# Mutations in a minibinder against RimP

The target was ribosome maturation factor RimP from a Bacteroidia bacterium.

Target sequence: MLTESEVKALVETWLAGYTADADFFVERVEVAGDAVRVYIDRDAGIGLEECATVSRGLSAMLESEGVDAELEVSSPGLSEPIEHPRIFRKRLGSGVELLLTNRQKVRGVLQGYDGQQVEVLVMVKERPEGKKRSRLVERLEAYPLEEIRSVRVSFDK

Starting binder: GIRRTRFYIDVLVKSDDGVQPVRVEFDGDMSPKEMRKFIIETGRKKAPKEIKSIKVHDSNLELDLQ

Modelled complex:
Amino acid sequence: MLTESEVKALVETWLAGYTADADFFVERVEVAGDAVRVYIDRDAGIGLEECATVSRGLSAMLESEGVDAELEVSSPGLSEPIEHPRIFRKRLGSGVELLLTNRQKVRGVLQGYDGQQVEVLVMVKERPEGKKRSRLVERLEAYPLEEIRSVRVSFDK
Amino acid sequence: GIRRTRFYIDVLVKSDDGVQPVRVEFDGDMSPKEMRKFIIETGRKKAPKEIKSIKVHDSNLELDLQ
């Protein structure tokens, strides 16, 4: 039986032949029992016809390699934590929710990711010097990865 | 051999309650027309409040709810 690494390599080779601009990537592969799960994403996004074409192509390729399995092909779930650097980059400008190691939640707009910190634009109440009223302002906050339990795409209520 | 192929995408369903992601599962042999209809049906089942729009995540495709 092929390992997750071996399947990932086969899928990466197939994707490289499918598109010349290398904007498809494999986020992860899971092999569990007779199920093979391939999580792919594209920097520019994946359309319906594209999902179907890639799924059929991967199915045919894995069959030719002698894989005996049920195949699942998916994009990474929007409700799942973001862990891959390319997905962080793709989500710049999107709403996110951070769950910190101290259990606090931070919501804001993802502004940066450098592999060590996550930068988020957060709305805070701030009282300008000499003023009686506070105002709601944007503040750029940086959270080291070691203080973050998870980052998820957030959708307005 | 490959006994069955399925694929999954998230769609964003906008309703009175806001926007929520819904994961949609397709059989590998669905046509694009069947996929569109199935996405709308799945969105209505998962988000039964008045739906205003459904957008395929990470694409510019917004589905016609008619």

All structures and binding effects described here were inferred by computation, not observed in experiments.

Trial 1. R4N, F7H and Y8H changed the starting binder's first strand, where R4 had touched target E70, F7 target C51 and V73, and Y8 target E72 and S74. Predicted affinity fell sharply. The new side chains all formed hydrogen bonds, but positions 4 and 8 lost their backbone pairing with target L71 and V73, probably a poor exchange.

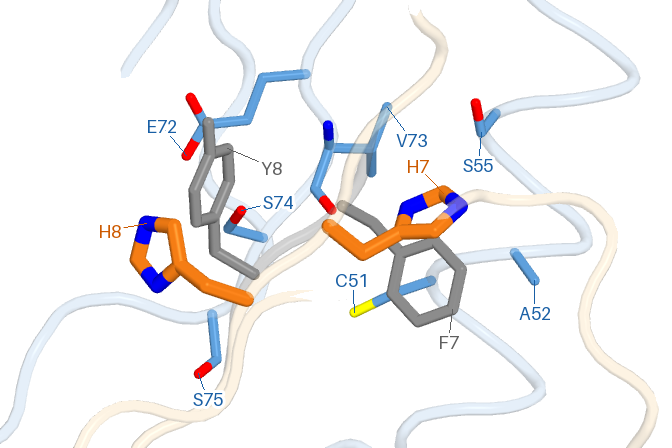
Y8H and F7H near target C51, A52 and E72 to S75, with old side chains gray, new ones orange and target residues blue. These views use one predicted model apiece and draw its polar contacts as dashes; the text counts only contacts that most of the models share.

Trial 2. F7W, Y8R and M35E, again on the starting design, replaced the same aromatics and a helix methionine resting on target A52. Binding was expected to weaken. W7 reached target I40, I46 and V54, and R8 paired with target E72, but R8 also approached target R37 and E35 made little contact. Repulsion and lost packing may have outweighed the gains.

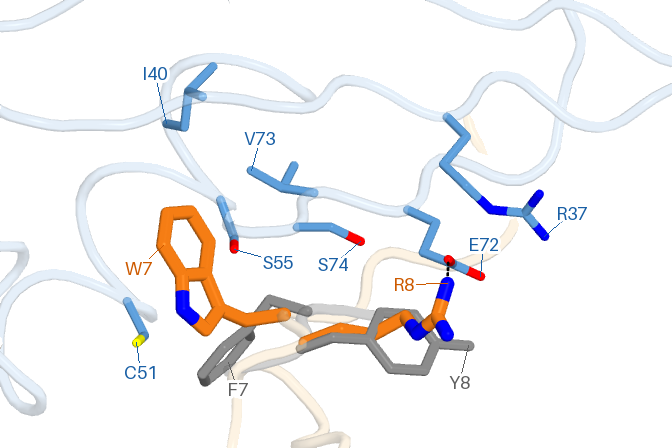
F7W and Y8R with target R37, I40, C51 and E72.

Trial 3. F7R, D29Q and M35L altered the ring against target C51 and V73, a loop residue grazing target R56, and the methionine on target A52. Modelled recognition was much poorer, and the binder could not be placed reliably. A charge at the largely nonpolar site around position 7 was a plausible cause.

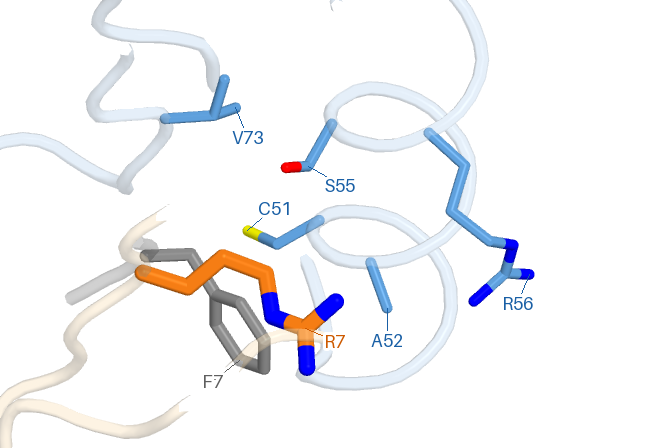
F7R with target C51, A52, S55 and V73.

Trial 4. M35L, H57E and L61I replaced residues touching target A52, L78 and R91, and L48, respectively. Computed affinity was essentially unchanged, so the starting design stayed. E57 formed a salt bridge with target R91 but sat near target D41, while L35 and I61 offered little contact. Gains and losses perhaps cancelled.

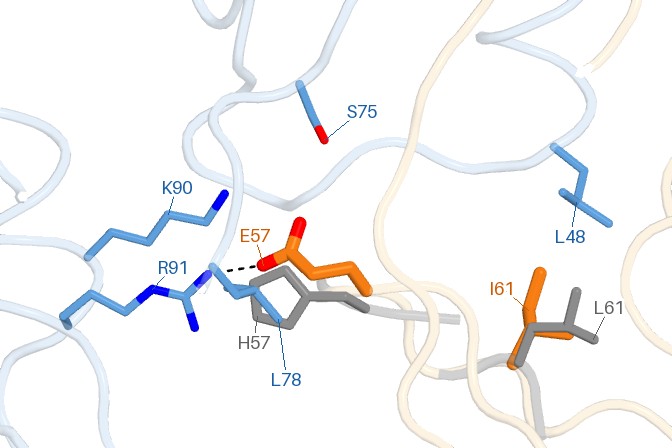
H57E and L61I with target L48, L78 and R91.

Trial 5. I9H alone changed a first-strand residue that had only brushed target L48, C51 and S75. There was reason to expect stronger binding, and this became the best design so far. H9 lay against target G47 and L48 and hydrogen-bonded to target S75. A ring that can both pack and hydrogen-bond seemed to suit this partly polar site.

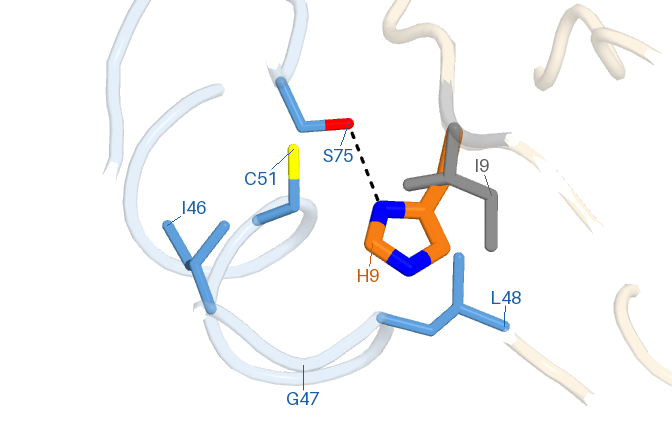
I9H with target G47, L48, C51 and S75.

Trial 6. Y8E, L12F and D58P were added to the H9 design. Y8 had touched target E72 and S74, L12 target L78 and F155, and D58 had bonded to target K90 and the I46 backbone. Predicted recognition was far poorer. F12 kept the same neighbours, but E8 put a negative charge beside target E72 and P58 lost the aspartate's polar bonds. Either could have been costly.

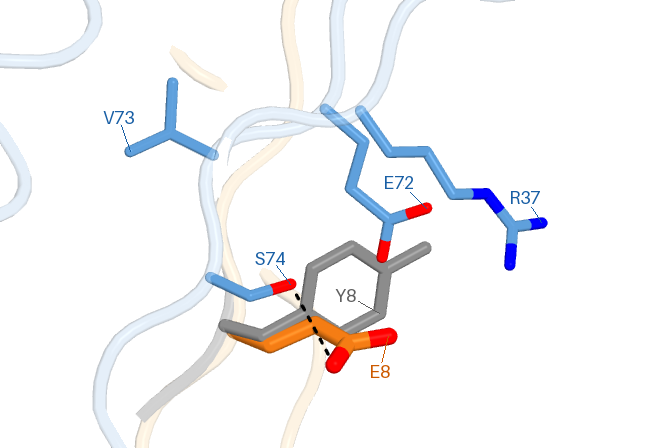
Y8E with target R37, E72, V73 and S74.

Trial 7. T5V, Y8L and H57V introduced aliphatic side chains. T5 had hydrogen-bonded to target S59 and H57 to target R91, while Y8 lay across target E72 and S74. Predicted affinity improved, and all three mutations were carried forward. Those hydrogen bonds disappeared, but V5 still touched target S55 and S59, V57 met target L78, and L8 preserved the tyrosine's contacts. The polar groups were apparently dispensable, though no single mutation could be credited.

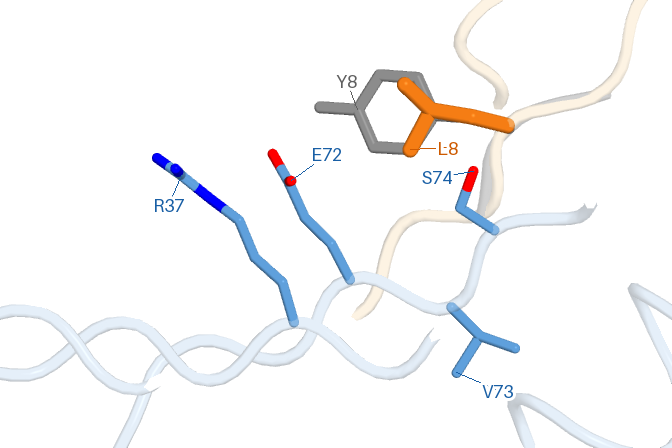
Y8L beside target R37, E72, V73 and S74.

Trial 8. R3I, L8P and F26V replaced an arginine salt-bridged to target D34, a leucine whose backbone paired with target V73 and S75, and a ring on target L48. Binding was expected to be much weaker, and no dependable bound structure emerged. Proline lacks the amide hydrogen used in strand pairing, making L8P a natural suspect.

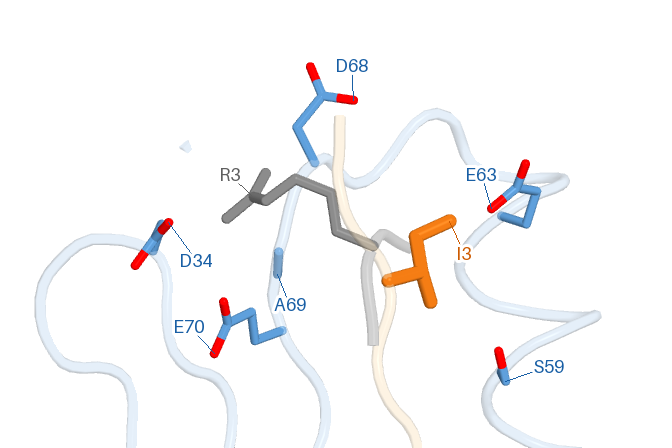
R3I, laid onto the earlier design's pose, with target D34, D68, A69 and E70.

Trial 9. G1M, F7W and H9F each added bulk. G1 had paired with target V67 and A69, F7 had touched target L48, C51, A52, S55 and V73, and H9 had bonded to target S75. Modelled recognition was much poorer. W7 and F9 both reached target I46 and C51, and position 9 lost its hydrogen bond. That loss, or crowding between the rings, may have been responsible.

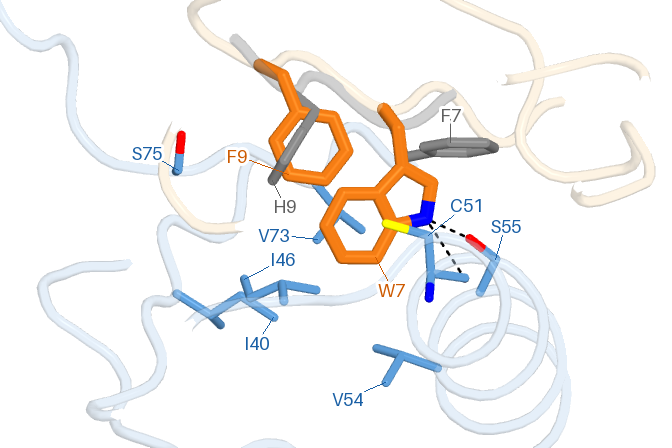
F7W and H9F with target I40, I46, C51 and S75.

Trial 10. R3A, F7L and L8H changed the partner of target D34, the ring between the target's helix and V73, and the leucine over target E72 and S74. Computed affinity dropped steeply. The binder's placement was too uncertain for contacts to explain why.

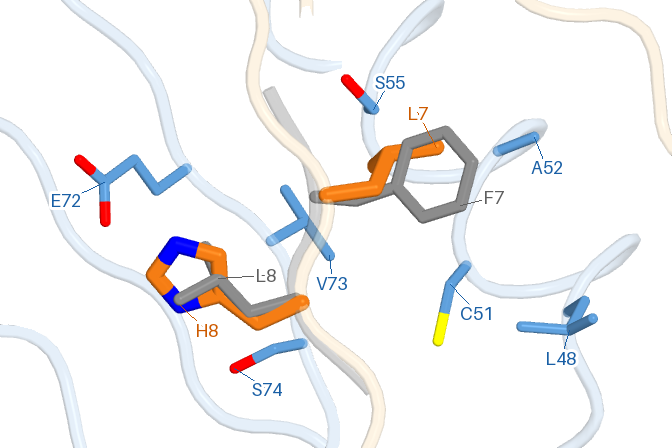
F7L and L8H with target C51, S55, E72 and S74.

Trial 11. R4N, R23Q and M35F came together. R4 had rested on target E70, R23 had hydrogen-bonded to target S74 and S75, and M35 had touched target L48. The prediction was for much weaker binding. N4 and F35 kept their neighbours, whereas Q23 had no lasting contact, suggesting that glutamine was too short to stand in for arginine. Position 4 also lost its backbone bond to target L71.

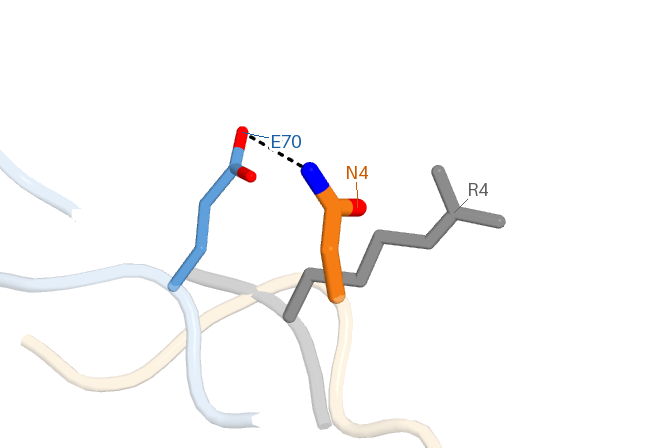
R4N beside target E70.

Trial 12. L8Y, H9M and R36I restored tyrosine over target E72 and S74, replaced the histidine bonded to target S75, and changed a helix residue with no regular partner. Predicted recognition was poorer. Y8 kept most of the leucine's contacts and I36 reached target L48, but M9 only skimmed its site. Losing the histidine seemed the likeliest cause, given trial 5.

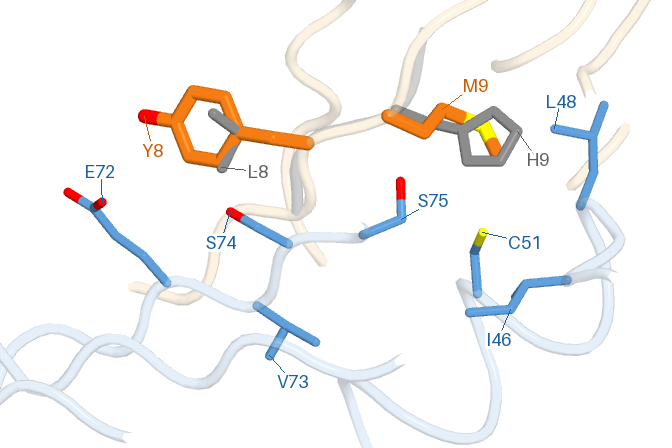
L8Y and H9M with target L48, E72, S74 and S75.

Trial 13. D58N alone neutralized a loop aspartate that lay against target G45 and I46, near D41, and formed a salt bridge with target K90. Predicted affinity was reduced. N58 hydrogen-bonded to target K90 and R91, but these bonds and the relief of repulsion apparently did not make up for the lost charge pair.

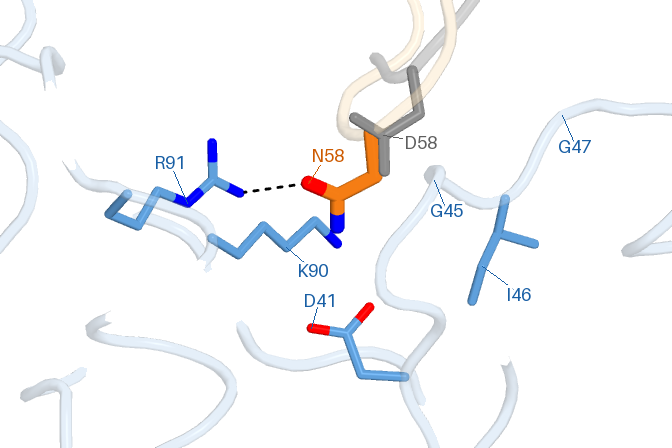
D58N with target D41, I46, K90 and R91.

Trial 14. R3T, F7Y and R23I replaced the arginines bonded to target D34 and to S74 and S75, and added a hydroxyl to the ring against the target's helix. Binding was expected to be far weaker. The arginine side-chain bonds vanished, Y7 no longer touched target A52 or S55, and binder L8 lost its backbone bonds to target S75. The interface probably loosened in several places.

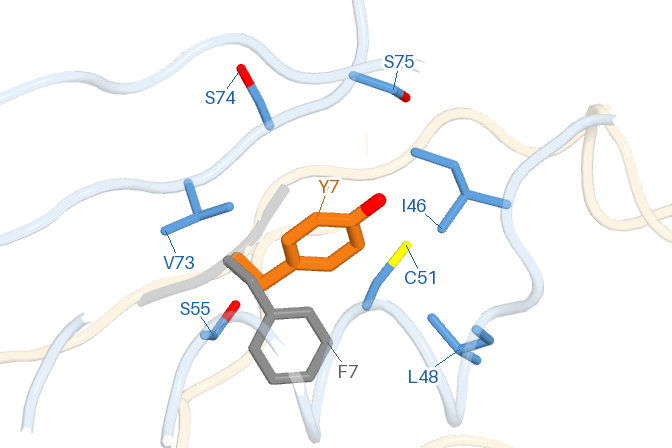
F7Y with target L48, C51, S55 and V73.

Trial 15. R23L alone changed the second-strand arginine that hydrogen-bonded to target S74 and S75. In this variant, modelled recognition was poorer. L23 found no stable partner, and binder L8 and H9 also lost hydrogen bonds to target S75. The arginine therefore seemed to support a wider polar network.

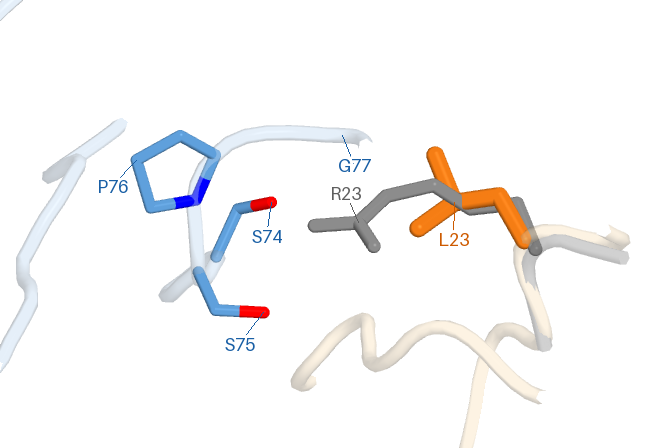
R23L with target S74, S75, P76 and G77.

Trial 16. L12A alone trimmed the leucine that leaned on target F155. Computed affinity decreased. A12 made no persistent contact, and although packing shifted elsewhere, the simplest reading was that a methyl group could not reach this hydrophobic patch.

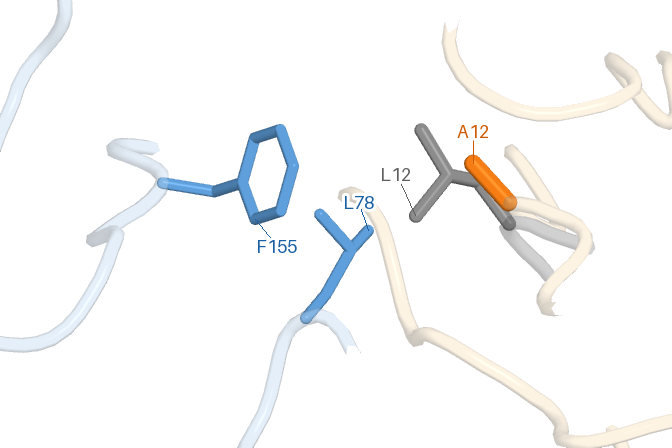
L12A with target L78 and F155.

Trial 17. I2V, F7I and K55E were combined. I2 had touched target S59, L62, E63, V67 and A69, F7 had spanned the target's helix and V73, and K55 had no consistent contact. There was reason to expect stronger binding, making this the best design so far. V2 retained target S59, L62 and E63, I7 retained target A52 and S55, and E55 remained unengaged. Binder R3 gained a salt bridge to target E70, and binder S59 bonded to the target's L48 backbone. Smaller side chains may have let the binder settle differently, but their contributions were not separated.

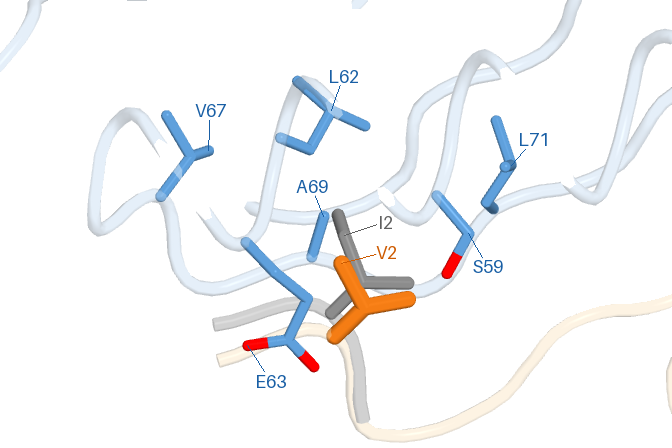
I2V with target S59, L62, E63 and V67.

Trial 18. R3E, H9Q and S59E altered binder residues bonded to target D34 and E70, to S75, and to the L48 backbone, respectively. Predicted recognition was much poorer. E59 kept its hydrogen bond, but E3 lost the salt bridges, and binder Q9 and L8 no longer bonded to target S75. Charge reversal beside an acidic patch and disruption around that serine probably both contributed.

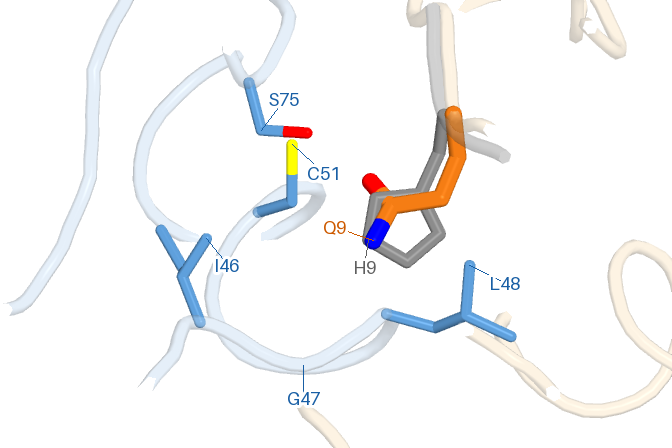
H9Q with target G47, L48, C51 and S75.

The best design overall came from trial 17. It carried I2V, T5V, F7I, Y8L, I9H, K55E and H57V, and was predicted to bind far better than the start, with a confidently modelled interface.

Final binder: GVRRVRILHDVLVKSDDGVQPVRVEFDGDMSPKEMRKFIIETGRKKAPKEIKSIEVVDSNLELDLQ

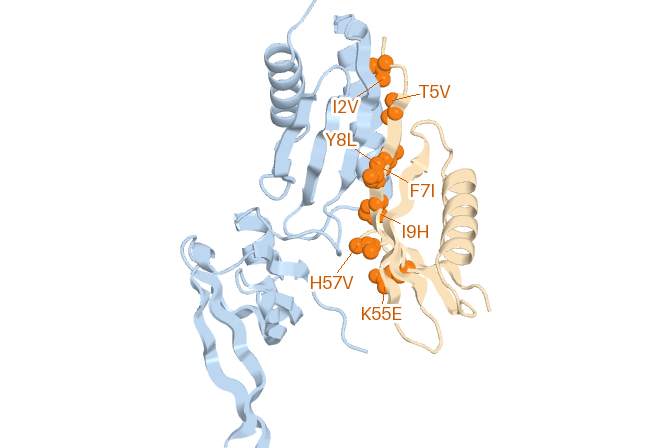
The final complex, with the target pale blue, the binder pale orange and side chains that differ from the start as orange spheres.

The predictions favored a binder whose N-terminus and first strand paired, backbone to backbone, with target A69 through S75. Single mutations gave the clearest side-chain preferences. Binder position 9 favored histidine, which packed beside target L48 and hydrogen-bonded to S75, and position 23 favored arginine reaching the same serine. Leucine at position 12 covered target F155. Aspartate was preferred to asparagine at 58, although its salt bridge to target K90 was absent from the final model. Binder D10 and P21 against target L78, and binder F26, M35 and V56 against target L48, added contacts that were never tested individually.

Evidence from combined mutations was less direct. It favored arginine at binder position 3, facing target D34 and E70, arginine over asparagine at 4, and modest aliphatic side chains at 2, 5, 7 and 8. At 7 that meant isoleucine, since the variant containing leucine fared badly. The predictions argued against proline in the pairing strand, bulkier or charged residues at 7, and acidic residues at 3 or 8. Extra side-chain contacts generally did not rescue predicted binding when strand pairing or the hydrogen bonds around target S75 were lost.